# Antibody Fv variants against a cupin 2 conserved barrel domain-containing protein

The target was a cupin 2 conserved barrel domain-containing protein from the Terrabacteria group.

Target sequence: MKLYEQHLFDGIGYQKLFHYNAWRVAILNYIDELDCDNITHFQAHLNTDEAFVLLEGEAIIFFLNEDQSIEAVSLQKNVVLNVKKGVYHNHTLSKDAKLLIIENEDTCDENSPHYELSLEQRAFIIKHKVG

Starting Fv, numbered sequentially along each chain: VH: EVQLVQSGAEVKKPGSSVKVSCKASGGDFSYNILSWVRQAPGQGLEWMGAILALLDITNYAQKFQGRVTITADESTSTAYMELSSLRSEDTAVYYCARLPTPNVKDSYWGQGTLVTVSS VL: NFMLTQPHSVSESPGKTVTISCTRSSGNIENFYIQWYQQRPGSAPTTVIYENNKRPSGVPDRFSGSIDSSSNSASLTISGLKTEDEADYYCQSHYISIDVTIFGGGTKLTVL

Predicted starting complex, target first:
């Protein structure tokens, strides 16, 4: 019988580490798709909140407001930011960033619709380079 | 403060093309949307299209699709609008402009460029 | 696509209040931002209202904007009318889902 597990991920992008019943834990590191120039859409998770903790580096989470403006929130190291279910968001990371993510294990493309950004919305996002 | 300075007036023959320039100063040229808007004599404002230079993305009004080409040169902070197959109805003042958006309240207009199309 | 319809002209006396309407042909006007521009003869337009009712720096507070959902229209109101307010006024909207920018036909304001 195993008493515990240890997980480390220093690779590129998103890696699920483990799950238990309804929730999973993952690490998100930099990948080119998270450069602010490459962000083309936001995503909402219909069945889960999504908690973020910045462990290293810098990151910004973007939120879509009801009036179609975008709100940018800089993550603070070791502070938990919980994104509410159904909220359209995306994020940009510095190259050395590492985020801890907790969300429902059943989160997938089928329950996570995309919102395609307008040119005006992309123009706002590309001004937010980190790192 | 952002300034938009356009090229000088032009006289063109029907069937030819015109290319109007718009040089931006005092701002982040590549990071901001630049629109082209025209105004025929005694008429209202008509949006033609826009460019986001950093990503080289353009969007055109349906009326001008196929005749207008908007480009940008980031090294000189200059945008260009080229209108082809000119007709007398294309006689207008052509403006470049940064229009307000939900996240950007400031706006700026170039001085305008008169293009006259006559035989 | 949609249209923004403005009266061709309006007139009013100095010191009075004038209202210029801008009616949207389709879609609920509450879901879209309206900008207003002032253009004097021979000059480029300038912004007097953005985001329905906000003024850029340097625009006098006698300029105001509003939205009326019952008539599907926006309004530019100029109180304490001055002769220097004589100009053409344009409303404008952007429909983000298809990246279209539309101007109204313009209204000539005469100050008598």
């Amino acid at each position: 019988m195993k008493l515990y597990e240890q997980h480390l991920f220093d690779g590129i992008g998103y890696q699920k580490l483990f799950h238990y019943n309804a929730w999973r834990v993952a690490i998100l590191n930099y990948i080119d798709e998270l450069d602010c120039d490459n962000i083309t859409h936001f995503q909402a998770h219909l069945n889960t909140d999504e908690a973020f903790v910045l462990l290293e580096g810098e990151a910004i989470i973007f939120f879509l407001n009801e009036d179609q403006s975008i709100e940018a929130v800089s993550l603070q190291k070791n502070v938990v930011l919980n994104v509410k279910k159904g909220v359209y968001h995306n994020h940009t990371l510095s190259k050395d960033a590492k985020l801890l993510i907790i969300e429902n294990e059943d989160t997938c493309d089928e329950n996570s619709p995309h919102y395609e950004l307008s040119l005006e919305q992309r123009a706002f996002i590309i001004k937010h380079k980190v790192g | 403060e952002v300034q938009l300075v356009q090229s000088g007036a032009e006289v063109k023959k029907p069937g030819s093309s015109v290319k109007v320039s718009c040089k931006a100063s005092g701002g982040d040229f590549s990071y901001n949307i630049l629109s082209w808007v025209r105004q025929a004599p005694g008429q209202g404002l008509e949006w033609m299209g826009a460019i986001l230079a950093l990503l080289d993305i353009t969007n055109y009004a349906q009326k001008f699709q196929g005749r207008v080409t908007i480009t940008a040169d980031e090294s000189t902070s200059t945008a260009y609008m080229e209108l082809s197959s000119l007709r007398s109805e294309d006689t207008a003042v052509y403006y470049c402009a940064r229009l307000p958006t939900p996240n950007v309240k400031d706006s700026y207009w170039g001085q305008g460029t008169l293009v006259t199309v006559s035989s | 696509n949609f249209m923004l319809t403005q009266p061709h002209s309006v007139s009013e006396s100095p010191g009075k209040t004038v209202t210029i309407s801008c009616t949207r042909s389709s879609g609920n006007i509450e879901n879209f931002y309206i900008q207003w521009y002032q253009q004097r003869p021979g000059s480029a337009p300038t912004t007097v209202i953005y985001e329905n009712n906000k003024r850029p720096s340097g625009v006098p507070d006698r300029f105001s904007g509003s939205i009326d959902s019952s008539s599907n229209s926006a309004s530019l109101t100029i109180s304490g009318l001055k002769t220097e307010d004589e100009a053409d006024y344009y409303c404008q909207s952007h429909y983000i889902s298809i990246d279209v920018t539309i101007f109204g036909g313009g209204t000539k304001l005469t100050v008598l």

All structures and outcomes described here were computed, and none was measured.

## 1. Light Ile96→Arg

Light Ile96, in CDR-L3, rested against target Gln68. Replacing it with arginine gave a predicted loss, so the starting Fv remained the working design. The arginine could not be placed reliably, but a long, charged side chain may have suited this contact less than a compact, nonpolar one.

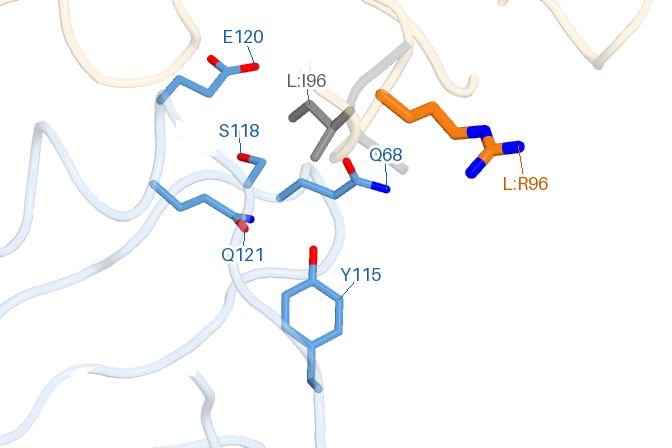
Light Ile96→Arg, with the old side chain in gray, the new one in orange and target residues, including Gln68, Tyr115 and Gln121, in blue. Here and below, any dashes link polar atoms that lie close in one sampled model; a bond that most other predictions lack is treated as absent in the text.

## 2. Light Tyr33→Asn and Asp99→Thr

In CDR-L1, light Tyr33 lay against target Asp67 and hydrogen-bonded to it. In CDR-L3, light Asp99 touched target Ser118 and Leu119 and bonded to the latter's backbone. With asparagine and threonine in their respective places, predicted binding was much weaker. Neither new residue had a dependable position. Both hydrogen bonds may have suffered, but the two effects could not be separated.

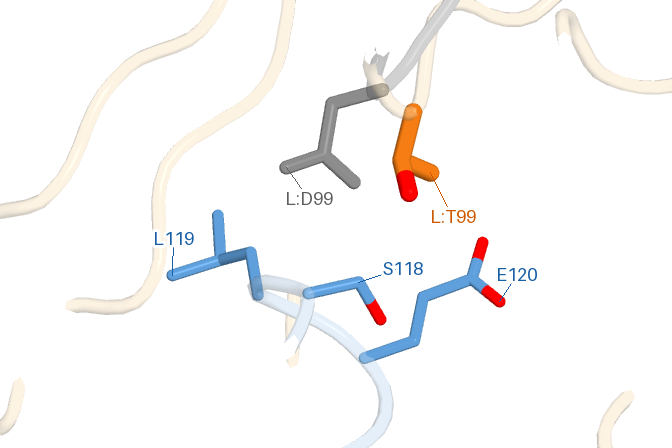
Light Asp99→Thr, overlaid on the earlier design's pose, beside target Ser118, Leu119 and Glu120.

## 3. Heavy Leu52→Ile and Asn103→Leu

Heavy Leu52, in CDR-H2, met Leu119, Ala123 and Ile126 along a target helix. Heavy Asn103, in CDR-H3, touched target Ser69 and Phe124 and hydrogen-bonded to the Ile70 backbone. The candidate carrying both mutations was far inferior by the score, and its geometry was uncertain. A leucine side chain cannot make asparagine's hydrogen bond, and isoleucine branches closer to the backbone than leucine, so either mutation could have been responsible.

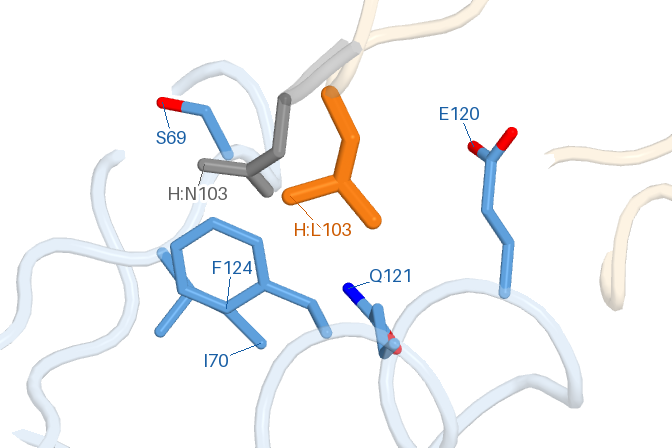
Heavy Asn103→Leu near target Ser69, Ile70 and Phe124.

## 4. Heavy Leu52→Asp

This candidate altered only heavy Leu52, the partner of target Leu119, Ala123 and Ile126. Aspartate was predicted to be severely damaging. No reliable arrangement emerged, but pressing a carboxylate against this nonpolar patch would probably strip it of water without offering a polar partner.

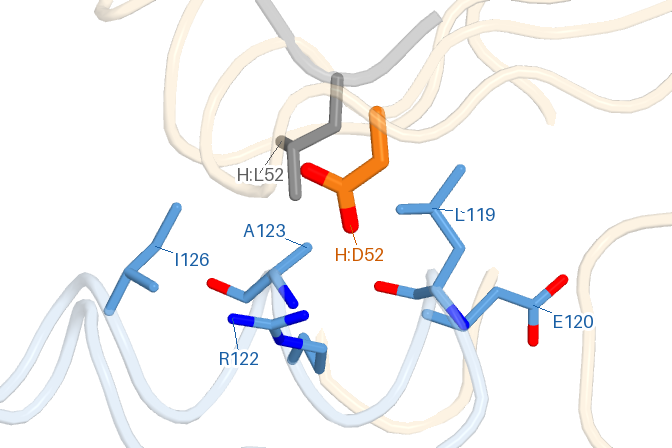
Heavy Leu52→Asp, overlaid on the earlier design's pose, facing target Leu119, Ala123 and Ile126.

## 5. Heavy Asn32→Gln

Heavy Asn32, in CDR-H1, formed a hydrogen bond with target Lys127. Lengthening it to glutamine produced a large predicted loss, and the new contacts could not be established. Since the amide group was retained, the extra length may have fitted the loop poorly.

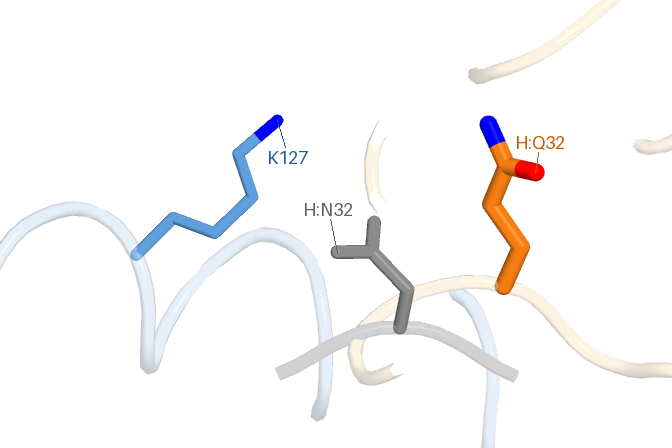
Heavy Asn32→Gln beside target Lys127.

## 6. Heavy Ile33→Val

Heavy Ile33, also in CDR-H1, contacted target Leu119, Glu120 and Ala123. Trimming it to valine made predicted binding much stronger, and this candidate became the working design.

Valine kept Leu119 and Glu120 but no longer reached Ala123. Elsewhere, heavy Leu52 gained contact with target Arg122, and heavy Pro102 with target Gln68. Removing one carbon plausibly relieved crowding against the helix and let neighbouring loops settle closer.

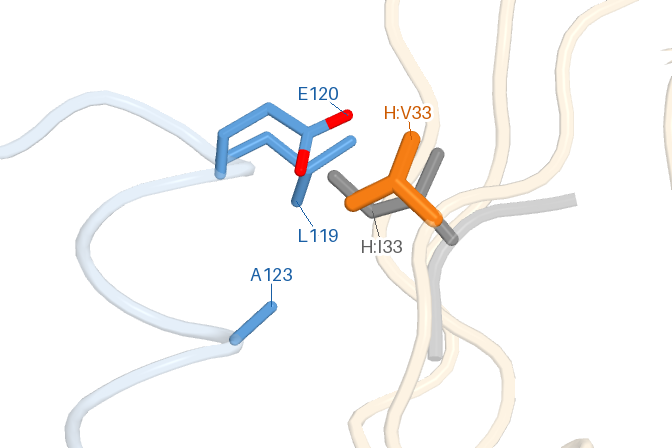
Heavy Ile33→Val against target Leu119, Glu120 and Ala123.

## 7. Light Asp99→Leu

In the working design, light Asp99 touched target Ser118 and hydrogen-bonded to the Leu119 backbone. The leucine candidate was markedly inferior by the score. Its placement was unresolved, but leucine has no side-chain acceptor for the backbone amide at the start of the helix, which probably contributed.

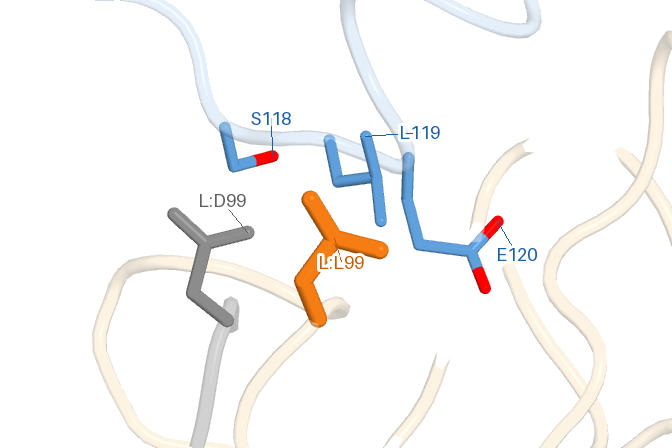
Light Asp99→Leu, overlaid on the earlier design's pose, near target Ser118, Leu119 and Glu120.

## 8. Heavy Ala50→Val

Heavy Ala50, in CDR-H2, only grazed target Leu119. Enlarging it to valine was predicted to be damaging. Valine's contact was equally marginal, and heavy Leu52 lost its contact with Leu119. The added bulk may have disturbed nearby side chains while offering the target little.

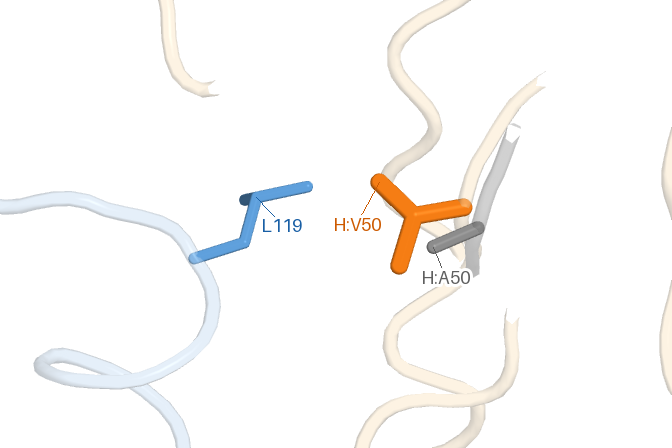
Heavy Ala50→Val near target Leu119.

## 9. Light Tyr95→Asp

Light Tyr95, in CDR-L3, had no persistent contact with the target. The aspartate candidate was superior by the score, and the mutation joined heavy Val33 in the working design.

Aspartate likewise stayed clear of the target. Heavy Leu52 parted from target Leu119, and the backbone of light Asn31 lost a hydrogen bond to target Gln68. These changes did not explain the gain, although an indirect effect on loop shape or charge was possible.

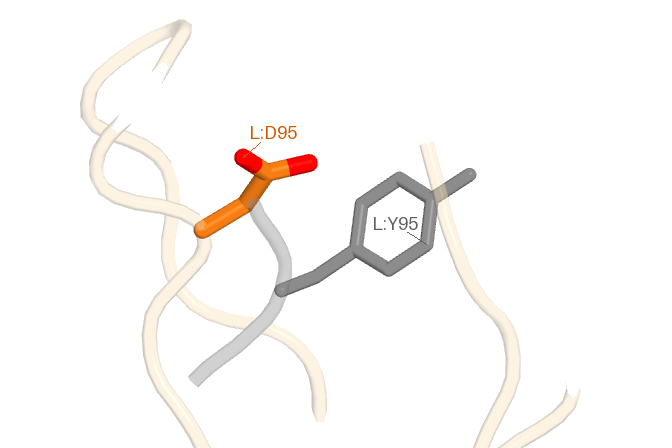
Light Tyr95→Asp, with no target residue close enough to be drawn.

## 10. Heavy Asp28→Thr

Heavy Asp28, in CDR-H1, did not consistently touch the target. Exchanging it for threonine weakened predicted binding. Threonine found no partner either, but heavy Arg98 now lay near target Lys127, bringing two positive charges together. The aspartate may have helped balance the local charge.

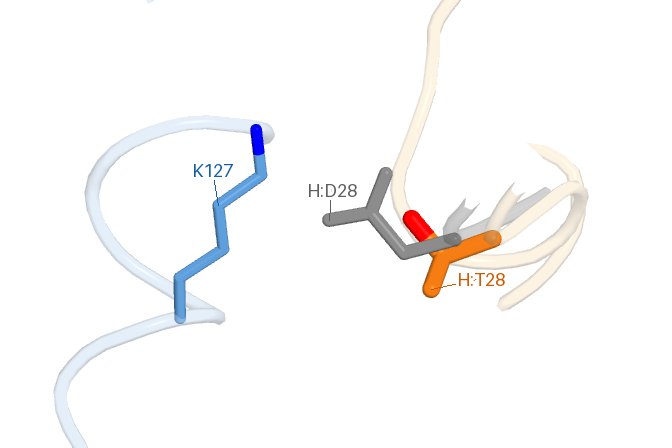
Heavy Asp28→Thr with target Lys127.

## 11. Light Phe32→Ile

Light Phe32, in CDR-L1, brushed target Gln68. Isoleucine was predicted to be tolerated, with no clear benefit, and was not adopted. It made no lasting contact, and the hydrogen bond from light Tyr33 to target Asp67 disappeared. Neither that bond nor the phenylalanine ring therefore seemed essential here.

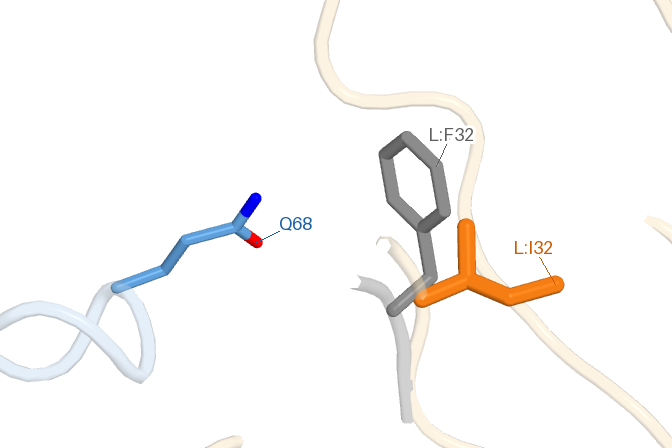
Light Phe32→Ile near target Gln68.

## 12. Heavy Tyr31→Asp

Heavy Tyr31, in CDR-H1, leaned on target Ile126 and Lys127. With aspartate there, predicted binding was essentially unchanged, and the working design kept tyrosine. Aspartate preserved both contacts and added a hydrogen bond from its backbone to Lys127, perhaps compensating for its smaller surface.

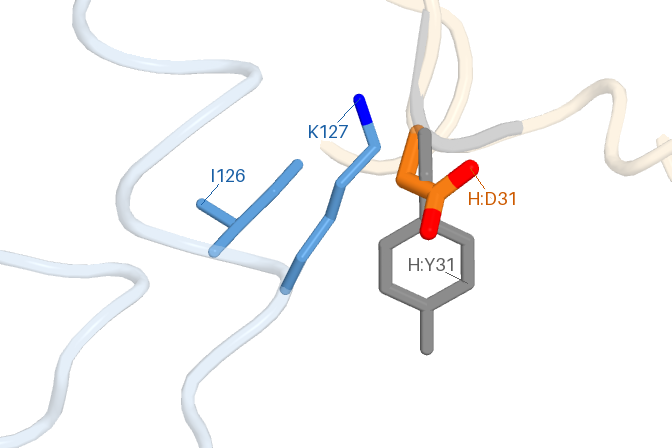
Heavy Tyr31→Asp beside target Ile126 and Lys127.

## 13. Heavy Pro102→Arg

Heavy Pro102, in CDR-H3, sat against Gln68 and Ser69 on a target strand. Mutation to arginine brought a predicted loss. Arginine nevertheless kept both contacts, hydrogen-bonded to the target Asp67 backbone and formed a salt bridge with Glu120. Losing proline's rigidity, or confining a flexible charged side chain, may have cost more than these additions returned.

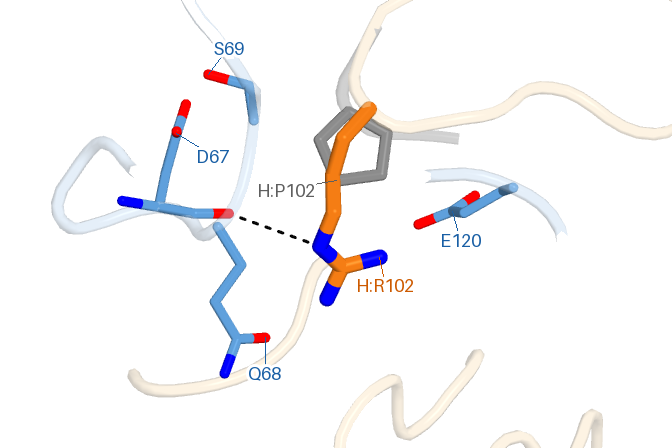
Heavy Pro102→Arg among target Asp67, Gln68, Ser69 and Glu120.

## 14. Light Asn52→Asp

Light Asn52, in CDR-L2, lay away from the target. The aspartate candidate was about level by the score and was not carried forward. The new side chain also lacked a target partner, and its charge was probably too remote to matter.

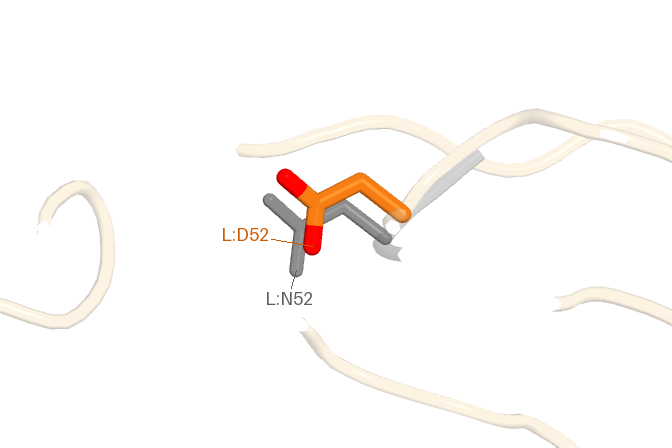
Light Asn52→Asp, with no target residue near enough to be shown.

## 15. Heavy Asn32→Asp and Leu54→Lys

Heavy Asn32 hydrogen-bonded to target Lys127, while heavy Leu54, in CDR-H2, touched target Ile126. Together, the two mutations were predicted to be advantageous, and both entered the working design.

Lys54 maintained the Ile126 contact, presumably through its hydrocarbon stem, whereas Asp32 had no stable target contact. The original hydrogen bond was thus dispensable in this setting. Longer-range attraction of heavy Asp32 to target Lys127, or of heavy Lys54 to target Asp37, might have helped, but neither mutation was tested alone.

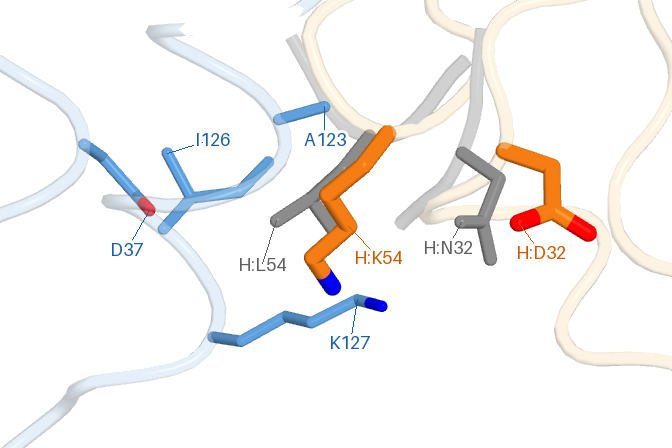
Heavy Leu54→Lys and Asn32→Asp with target Asp37, Ala123, Ile126 and Lys127.

## The final design and the target's preferences

The best design combined heavy Asn32→Asp, Ile33→Val and Leu54→Lys with light Tyr95→Asp. It was far superior to the starting Fv by the score, and its interface was modelled with confidence.

Final Fv: VH: EVQLVQSGAEVKKPGSSVKVSCKASGGDFSYDVLSWVRQAPGQGLEWMGAILAKLDITNYAQKFQGRVTITADESTSTAYMELSSLRSEDTAVYYCARLPTPNVKDSYWGQGTLVTVSS VL: NFMLTQPHSVSESPGKTVTISCTRSSGNIENFYIQWYQQRPGSAPTTVIYENNKRPSGVPDRFSGSIDSSSNSASLTISGLKTEDEADYYCQSHDISIDVTIFGGGTKLTVL

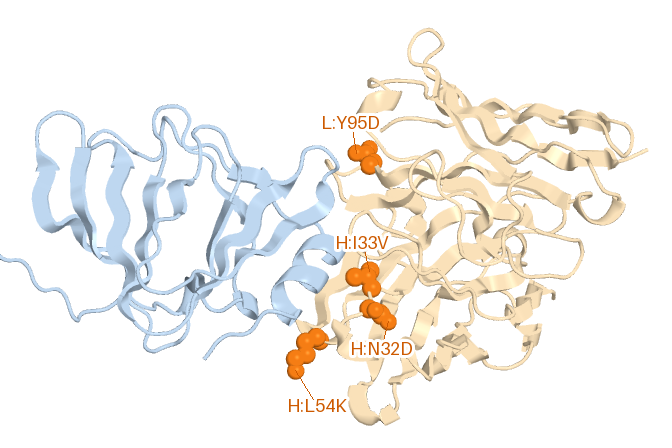
The whole final complex, with the target in pale blue, the binder in pale orange and side chains that differ from the start as orange spheres.

The predictions favored close, largely nonpolar packing along the target helix from Leu119 to Lys127, supplied by heavy Tyr31, Val33, Leu52, Lys54, Leu55 and Ile57. Valine was strongly preferred to isoleucine at heavy 33, and leucine to aspartate at heavy 52. Heavy 31 and 54 accepted charged residues. Target Glu120 was met by heavy Thr101 and by a salt bridge from heavy Arg98.

On the target strand from Gln68 to Ile70, the favored residues were heavy Pro102 and light Ile96, with light Tyr33 covering the adjacent Asp67. Short polar side chains bonded to the target backbone, light Asp99 at Leu119 and heavy Asn103 at Ile70. The evidence for keeping heavy Asn103 and light Tyr33 came only from paired mutations.

Outside the direct contacts, the predictions favored aspartate at heavy 28 and light 95, and at heavy 32 when paired with Lys54. They argued against extra bulk at heavy 32, 33 and 50, a carboxylate at heavy 52, leucine at light 99, and arginine at light 96 or heavy 102.